Scientist: The target is a response regulator transcription factor from Eubacteriales, possibly just one domain of it, and the binder is a 76-residue minibinder.

Target sequence: MVKILVVEDEYDIRELLQNYLENEGYQVVAASDGEQAIEVFRSSHVDLILLDILLPRLNGYEVCRAIREESDIPIIMLTALDSEEDQLKGFDLRIDDYIPKPFSMPVLLV

Starting binder: QSRREIIREVRRLLRGLFYLGEEERKKLRIFLKMYRAYRERRRRGLEGGGDFPYSEEELEEMFRRMMEFIRELARR

This is the structural model for those sequences.
């Protein structure tokens, strides 16, 4: 069973993501800040990380950097909007994708 | 399950959530909490939906319809 680590500081978004993914058949562990995210990553085997860029204390890029010292598992960043600047900042960190965050934005028209 | 497949599936699932309006997302959040509680009771061998006013059949049908709707949005 694929285990996903969801790192998101806003409770309602974190709860929605966890419940949604669990109902789709994934195992989910959650963290509410960057320090907790690293602790959970080290104490649990995870297959993919959903990582909010905007986190208190350690931001998403700092968390990604720490994880990349230890692992190559997939990391998908959650971003407020499409940002070329954010994507460039993550280039050396082997980030697998960027996805607009569900509740920090208007409905995405695609 | 390959790395690319996992990433693609998670992206698709999250994309469907972005098409929901705020009211729909609130309803989804409430429903998923009920459904998670129901799933936990069933896993333990307990019957019924716990503290919710819906039957097992109603909860499964509501879940099926909701997931299908989100998946259709994700295909746009």
């Amino acid at each position: 069973m694929v285990k996903i680590l969801v790192v998101e500081d806003e409770y309602d978004i974190r709860e929605l993501l966890q419940n949604y993914l669990e109902n789709e058949g994934y195992q989910v562990v959650a963290a509410s800040d960057g320090e907790q995210a690293i602790e959970v990553f080290r104490s649990s085997h995870v297959d993919l990380i959903l990582l909010d860029i905007l986190l208190p204390r350690l931001n998403g890029y700092e968390v990604c950097r720490a994880i990349r010292e230890e692992s190559d598992i997939p990391i998908i960043m959650l971003t407020a909007l499409d940002s070329e600047e954010d994507q460039l900042k993550g280039f050396d960190l082997r980030i697998d994708d960027y996805i607009p965050k569900p509740f920090s934005m208007p409905v995405l028209l695609v | 399950q390959s790395r690319r497949e996992i990433i693609r599936e998670v992206r698709r699932l999250l994309r469907g959530l972005f098409y929901l309006g705020e009211e729909e997302r609130k309803k989804l959040r409430i429903f998923l909490k009920m459904y998670r509680a129901y799933r936990e009771r069933r896993r333990r061998g307990l019957e019924g939906g716990g503290d919710f006013p819906y039957s097992e059949e109603e909860l499964e049908e509501m879940f099926r319809r909701m997931m299908e709707f989100i998946r259709e949005l994700a295909r746009r």

Where does the binder sit?

Colleague: Its first helix lies across hydrophobic strand residues of the target, including Leu48, Leu50, Ile76 and Ile99. Its second and third helices meet the target helix carrying Leu16, Tyr20, Asn23 and Glu24. All structures and effects on binding here are computed predictions, not measurements.

Scientist: Each variant alters the parent sequence, meaning the best binder so far. What happens with arginine 3 to histidine, leucine 17 to methionine and isoleucine 70 to lysine?

Colleague: That variant ranks far lower. In the parent, Arg3 forms a salt bridge with target Asp96, while binder Leu17 and Ile70 rest against target Tyr20. The variant cannot be placed reliably, so its contacts offer no explanation.

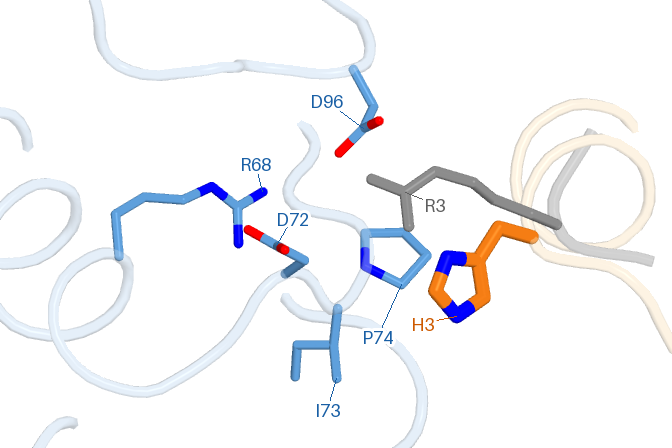
Arginine 3 to histidine, with the old side chain gray, the new one orange, and target residues including Asp72, Pro74 and Asp96 blue. Dashes in these pictures mark polar contacts in a single prediction; the text counts only contacts that most of the models share.

Scientist: And phenylalanine 18 to arginine, arginine 25 to leucine and phenylalanine 63 to tyrosine?

Colleague: Predicted affinity increases greatly, and this becomes the parent sequence. Tyr63 keeps the old ring's contact with target Asn23 and, now bearing a hydroxyl, hydrogen bonds to that residue's backbone and to target Glu24. Leu25 settles against target Phe103, which arginine only grazed, while Arg18 gives up phenylalanine's packing around target Pro100. The new hydrogen bonds may help, but no change is isolated.

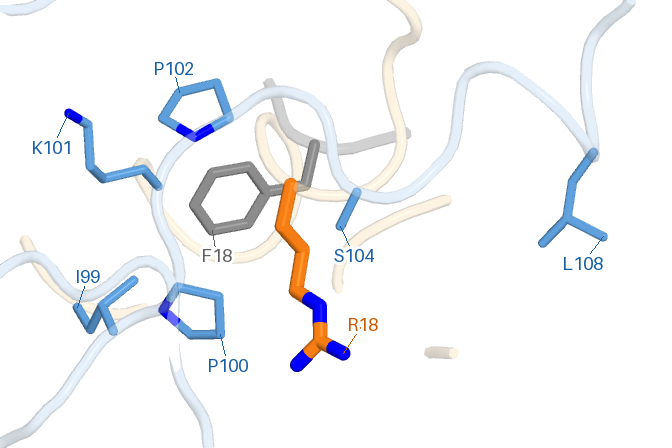
Phenylalanine 18 to arginine, near target Ile99, Pro100 and Pro102.

Scientist: What about arginine 3, valine 10 and arginine 11 each to phenylalanine, with arginine 36 to serine?

Colleague: The calculation strongly disfavors them and finds no dependable pose. The parent's arginines pair with target Asp96, Asp97 and Glu22, which phenylalanine cannot do. A ring may also be too large where Val10 meets target Leu48 and Leu50.

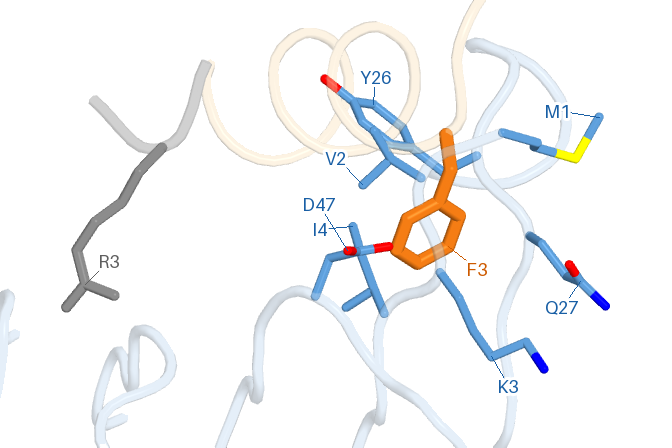
Arginine 3 to phenylalanine, overlaid on the parent's pose, with target Met1, Val2 and Tyr26.

Scientist: Isoleucine 6 to arginine, isoleucine 7 to methionine and leucine 32 to tyrosine?

Colleague: This variant is predicted to bind much worse, and its placement is uncertain. The parent's Ile6 touches target Val2 and Leu48, Ile7 meets target Pro74, and Leu32 meets target Tyr20. A charge in the hydrophobic patch around Ile6 is one plausible cause.

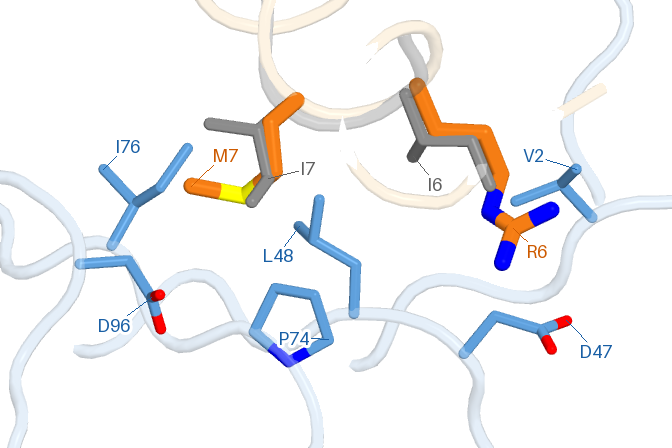
Isoleucine 6 to arginine and isoleucine 7 to methionine, near target Val2, Leu48 and Pro74.

Scientist: How about arginine 11 to isoleucine, leucine 13 to arginine, tyrosine 19 to leucine and glycine 21 to isoleucine?

Colleague: Predicted affinity decreases sharply, with no clear docking arrangement. In the parent, Arg11 pairs with target Asp97 and Leu13 lies against target Tyr20 and Glu24. Binder Tyr19 and Gly21 make no lasting contact, though changing them might disturb the binder's fold.

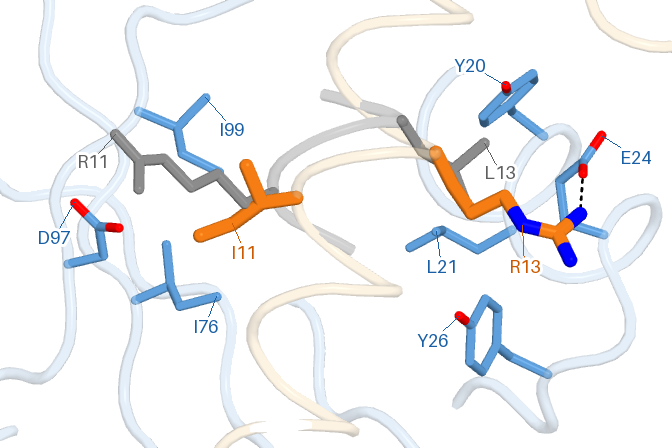
Leucine 13 to arginine and arginine 11 to isoleucine, near target Tyr20, Glu24 and Asp97.

Scientist: Leucine 28 to phenylalanine, arginine 29 to methionine, leucine 32 to valine and phenylalanine 69 to tyrosine?

Colleague: The calculation favors this set, and it is carried forward. Phe28 keeps leucine's contact with target Leu16 and also reaches Tyr20, while the smaller Val32 trades target Tyr20 for Asn19 and Asn23. Met29 loses a salt bridge to target Asp12 but still lies against it and Leu16, adding target Leu108. Tyr69 makes no steady contact. Together they may fit the target helix more closely.

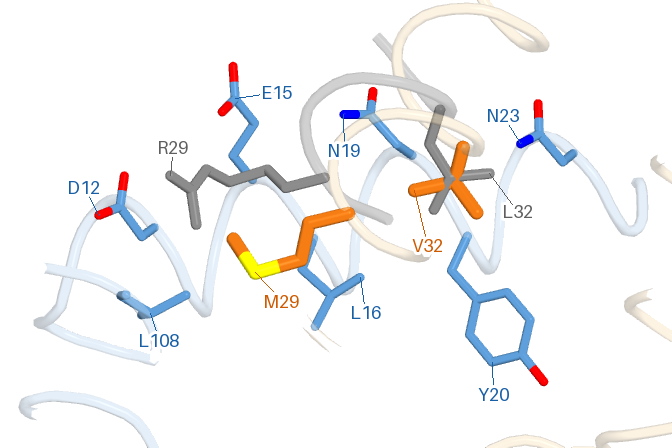
Arginine 29 to methionine and leucine 32 to valine, near target Asp12, Leu16 and Asn19.

Scientist: What does leucine 14 to lysine do?

Colleague: It is predicted to weaken binding greatly, leaving no trustworthy pose. Leu14 sits against target Leu50 and Ile99. Burying a charge there would mean stripping away its water with no partner to compensate, which probably explains the loss.

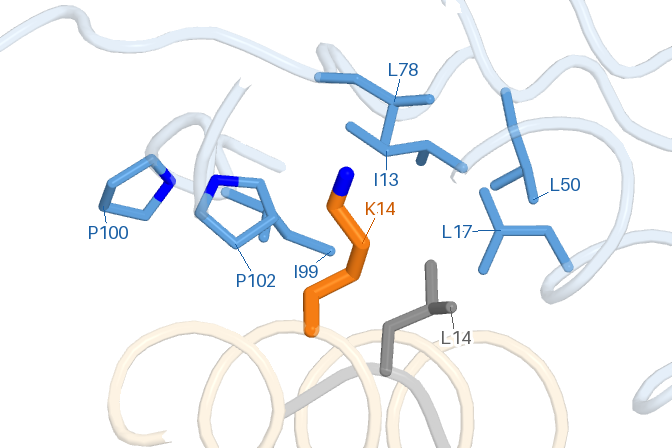
Leucine 14 to lysine, near target Leu17, Leu50 and Ile99.

Scientist: Isoleucine 7 to valine, methionine 29 to arginine, arginine 39 to leucine and aspartate 51 to phenylalanine?

Colleague: That combination ranks lower. Val7 keeps target Pro74 but loses Asp96, as does binder Arg3. Arg29 pairs with target Glu15, giving up methionine's contacts with target Asp12 and Leu108. Leu39 gains packing against target Asn23, and Phe51, in a loop, has no stable target partner. These mixed effects single out no cause.

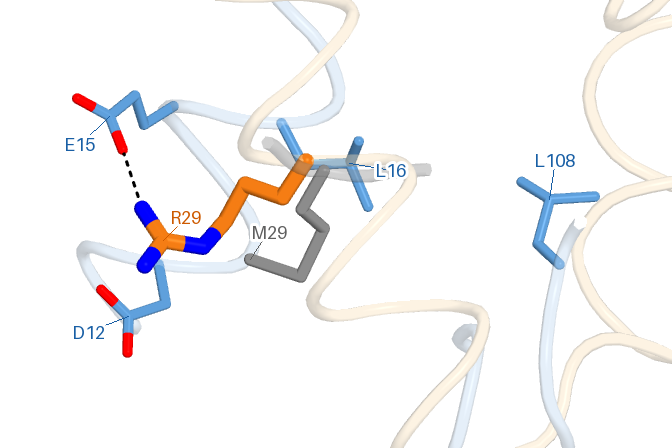
Methionine 29 to arginine, near target Asp12, Glu15 and Leu16.

Scientist: And isoleucine 7 to tyrosine, leucine 17 to methionine, methionine 29 to valine and arginine 36 to leucine?

Colleague: They are heavily disfavored by the calculation, and the pose is unresolved. Tyrosine might crowd Ile7's place beside target Pro74, and leucine cannot reproduce Arg36's polar bonds to target Asn19 and Glu22. The other changes might disturb packing at target Tyr20 and Leu16.

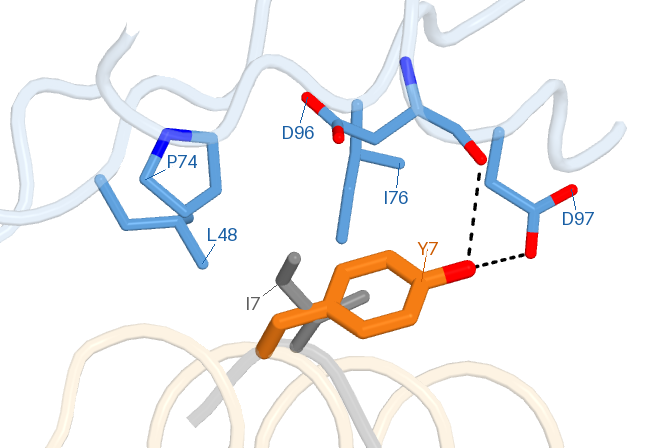
Isoleucine 7 to tyrosine, near target Pro74, Ile76 and Asp96.

Scientist: What about arginine 11 to valine?

Colleague: Predicted affinity is about the same, so the parent sequence stays. Arginine's salt bridge to target Asp97 disappears, but valine touches both that residue and target Ile99. This suggests the bridge is dispensable when packing remains.

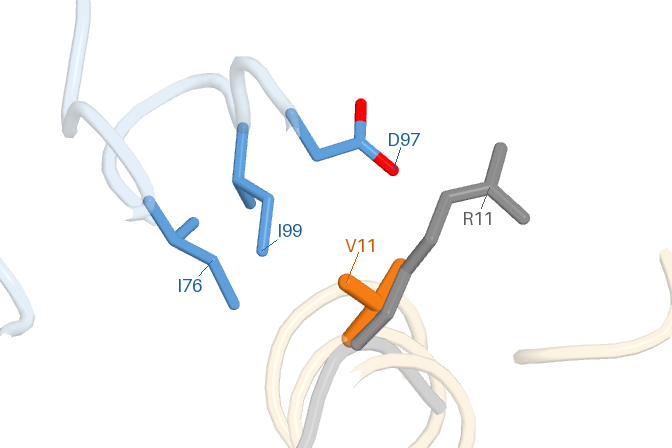
Arginine 11 to valine, near target Ile76, Asp97 and Ile99.

Scientist: Glutamate 9 to aspartate, valine 10 to proline, glutamate 22 to leucine and arginine 36 to isoleucine?

Colleague: The variant ranks far below the parent and has no reliable placement. The parent's Val10 contacts target Leu50 and Ile76 from within a helix, which proline, lacking a backbone amide hydrogen, may distort. Arg36's polar bonds are also removed, so the cause may be shared.

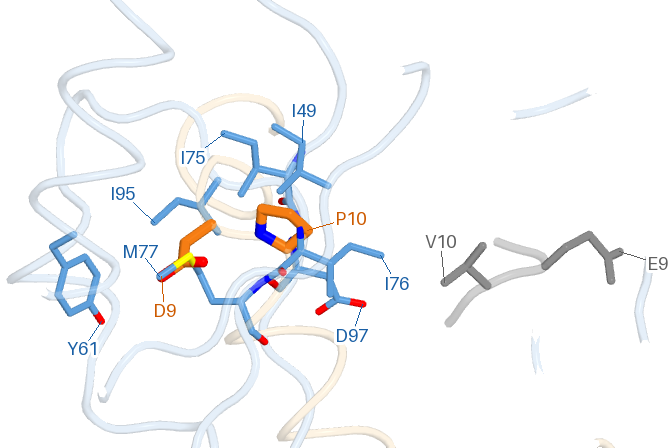
Valine 10 to proline and glutamate 9 to aspartate, overlaid on the parent's pose, with target Ile75, Ile76 and Met77.

Scientist: How do arginine 11 to leucine, leucine 13 to isoleucine and arginine 36 to asparagine fare?

Colleague: They are predicted to weaken binding substantially. Leu11 adds target Ile76 and Ile13 adds target Tyr26, but the binder shifts. Asn36 still hydrogen bonds to target Asn19, yet the salt bridges from binder positions 11, 33 and 36 vanish. Extra hydrophobic contact apparently does not offset the shift and lost pairing.

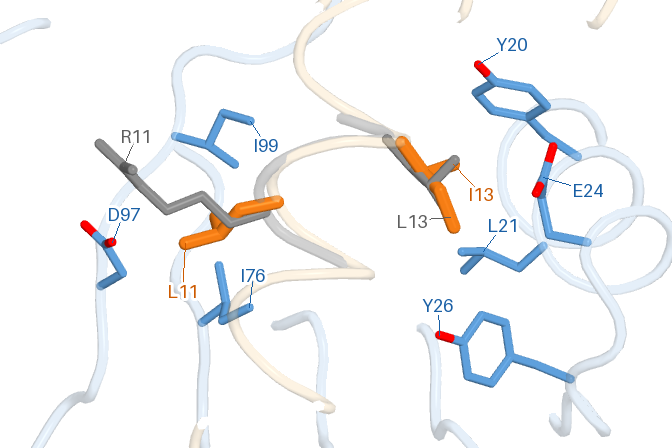
Leucine 13 to isoleucine and arginine 11 to leucine, near target Tyr20, Tyr26 and Ile76.

Scientist: What does methionine 67 to lysine do?

Colleague: It is predicted to strengthen binding and joins the parent sequence. Methionine simply rests against target Tyr20 and Glu24. Lysine keeps the tyrosine contact and forms a salt bridge with the glutamate, so its hydrocarbon stem and charged tip seem to suit these neighbors. Binder Leu14 also gains contact with target Leu17 and Tyr20.

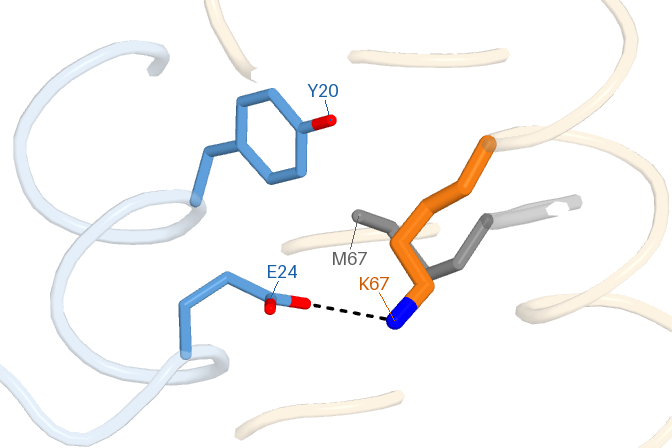
Methionine 67 to lysine, near target Tyr20 and Glu24.

Scientist: Leucine 13 to phenylalanine, leucine 17 to methionine, lysine 26 to arginine and methionine 29 to proline?

Colleague: Much worse binding is predicted, without a settled pose. Both parent leucines touch target Tyr20, Met29 meets target Asp12 and Leu16, and Lys26 has no regular partner. Crowding at the tyrosine or a proline kink in the second helix could be responsible.

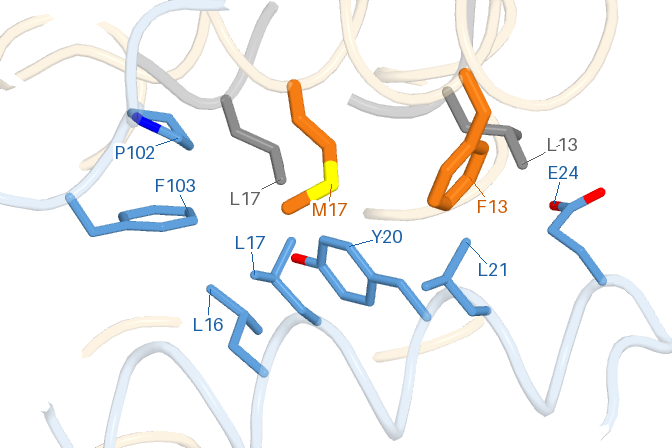
Leucine 17 to methionine and leucine 13 to phenylalanine, near target Tyr20, Glu24 and Pro102.

Scientist: And glutamate 22 to aspartate, leucine 25 to phenylalanine and phenylalanine 28 to leucine?

Colleague: Predicted affinity decreases. Asp22 swaps contact with target Met105 for a hydrogen bond to target Ser104, and Phe25 packs more extensively than leucine, around target Ile13 and Leu16. However, binder positions 28 and 63 lose target Tyr20, and Lys33 loses its bridge to target Glu15. Those losses may outweigh the gains.

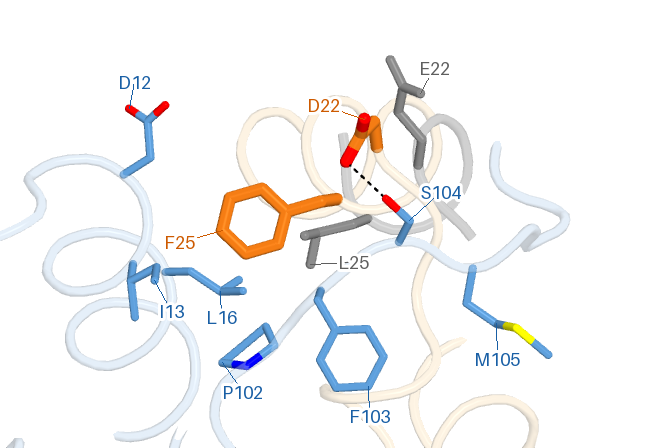
Leucine 25 to phenylalanine and glutamate 22 to aspartate, near target Ile13, Leu16 and Ser104.

Scientist: What about tyrosine 63 to leucine?

Colleague: That change alone ranks far lower. Tyr63 lies against target Tyr20 and Glu24 and hydrogen bonds to the glutamate, whereas leucine only brushes target Asn23. The ring's reach and its hydroxyl probably both matter.

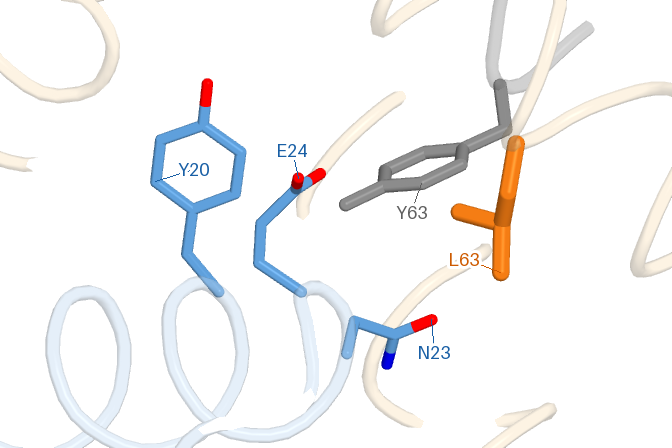
Tyrosine 63 to leucine, near target Tyr20, Asn23 and Glu24.

Scientist: Arginine 11 to glutamate, leucine 17 to glutamate and arginine 18 to isoleucine?

Colleague: The calculation strongly disfavors this variant and cannot position it with confidence. Glu11 might repel target Asp97, arginine's former partner, while Glu17 would bring charge to where leucine meets target Tyr20 and Pro102. Isoleucine also lacks the polar group that lets Arg18 bond to the backbone of target Ala80.

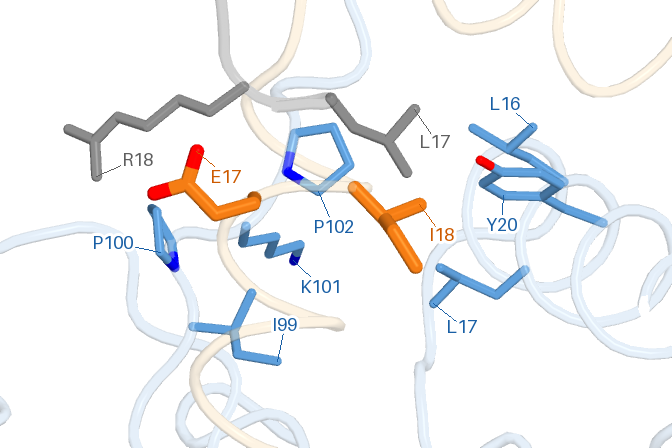
Arginine 18 to isoleucine and leucine 17 to glutamate, overlaid on the parent's pose, with target Tyr20, Pro100 and Pro102.

Scientist: Isoleucine 7 to valine, arginine 36 to lysine and arginine 39 to leucine?

Colleague: This variant is predicted to bind better and becomes the parent sequence. Val7 exchanges target Asp96 for the hydrophobic Ile76. Lys36 preserves the bridge to target Glu22 and adds a hydrogen bond to target Asn19, and Leu39 rests on target Asn23, which arginine hardly reached. Val7 and Leu39 also appear in an earlier, lower-ranking variant, so the accompanying changes seem to matter.

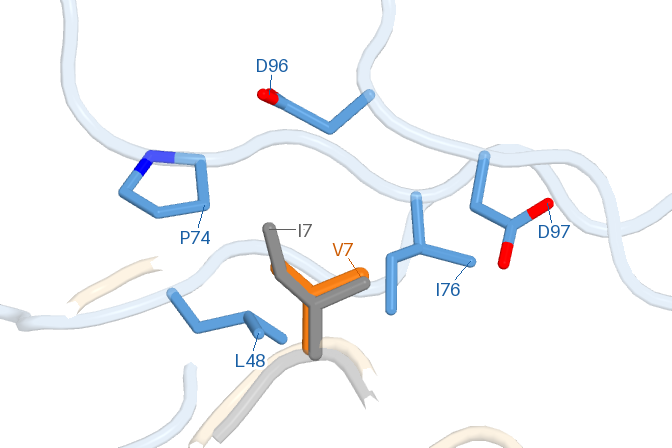
Isoleucine 7 to valine, near target Pro74, Ile76 and Asp96.

Scientist: How about leucine 14 to phenylalanine, arginine 15 to phenylalanine and methionine 29 to isoleucine?

Colleague: Predicted affinity falls steeply. Phe14 reaches target Leu21 but loses leucine's hold on target Leu50 and Ile99. Phe15 gains target Pro100, Ile29 loses target Asp12, and binder Leu17 and Lys67 both lose target Tyr20. A ring may fit poorly at position 14, though that change is not isolated.

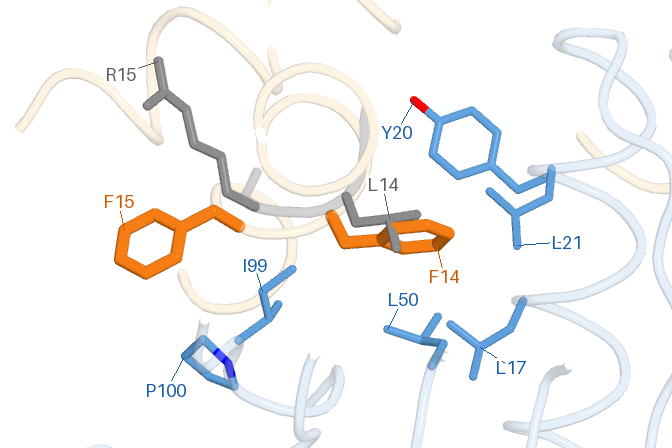
Leucine 14 and arginine 15 each to phenylalanine, near target Tyr20, Leu50 and Pro100.

Scientist: Which design ranks highest overall?

Colleague: The one that adds Val7, Lys36 and Leu39 to the inherited Arg18, Leu25, Phe28, Met29, Val32, Tyr63, Lys67 and Tyr69. It is predicted to bind far better than the start, with a confidently modelled interface.

Final binder: QSRREIVREVRRLLRGLRYLGEEELKKFMIFVKMYKAYLERRRRGLEGGGDFPYSEEELEEMYRRMKEYIRELARR

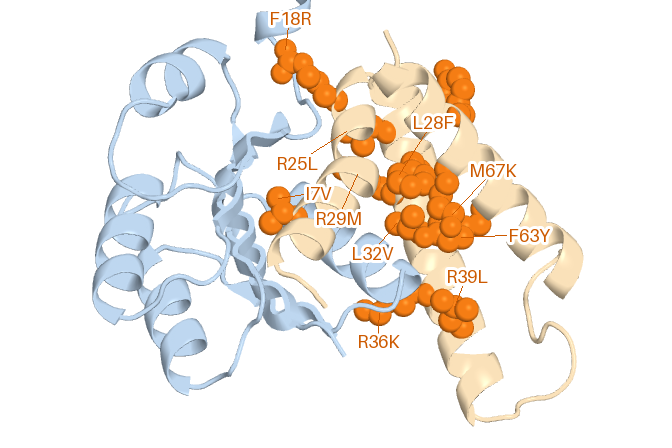
The final complex, with the target pale blue, the binder pale orange and side chains that differ from the start as orange spheres.

Scientist: So what does this target want from a binder?

Colleague: The predictions favor an aliphatic face on the first helix, at binder positions 6, 7, 10, 13, 14 and 17, covering the target's hydrophobic strands and Tyr20. Single changes give the clearest support for leucine at 14, and for tyrosine at 63 and lysine at 67, which both combine packing against target Tyr20 with a polar bond to target Glu24. Binder position 11 accepts either arginine or valine.

On the second helix, where the evidence comes from grouped changes, the predictions favor an aromatic ring at 28, nonpolar side chains at 29, 32 and 39, and positive charges at 33 and 36 facing target Glu15 and Glu22. They disfavor lysine at 14 and leucine at 63. Less certainly, they argue against prolines within the helices, and against charges or bulky rings on the first helix's aliphatic face.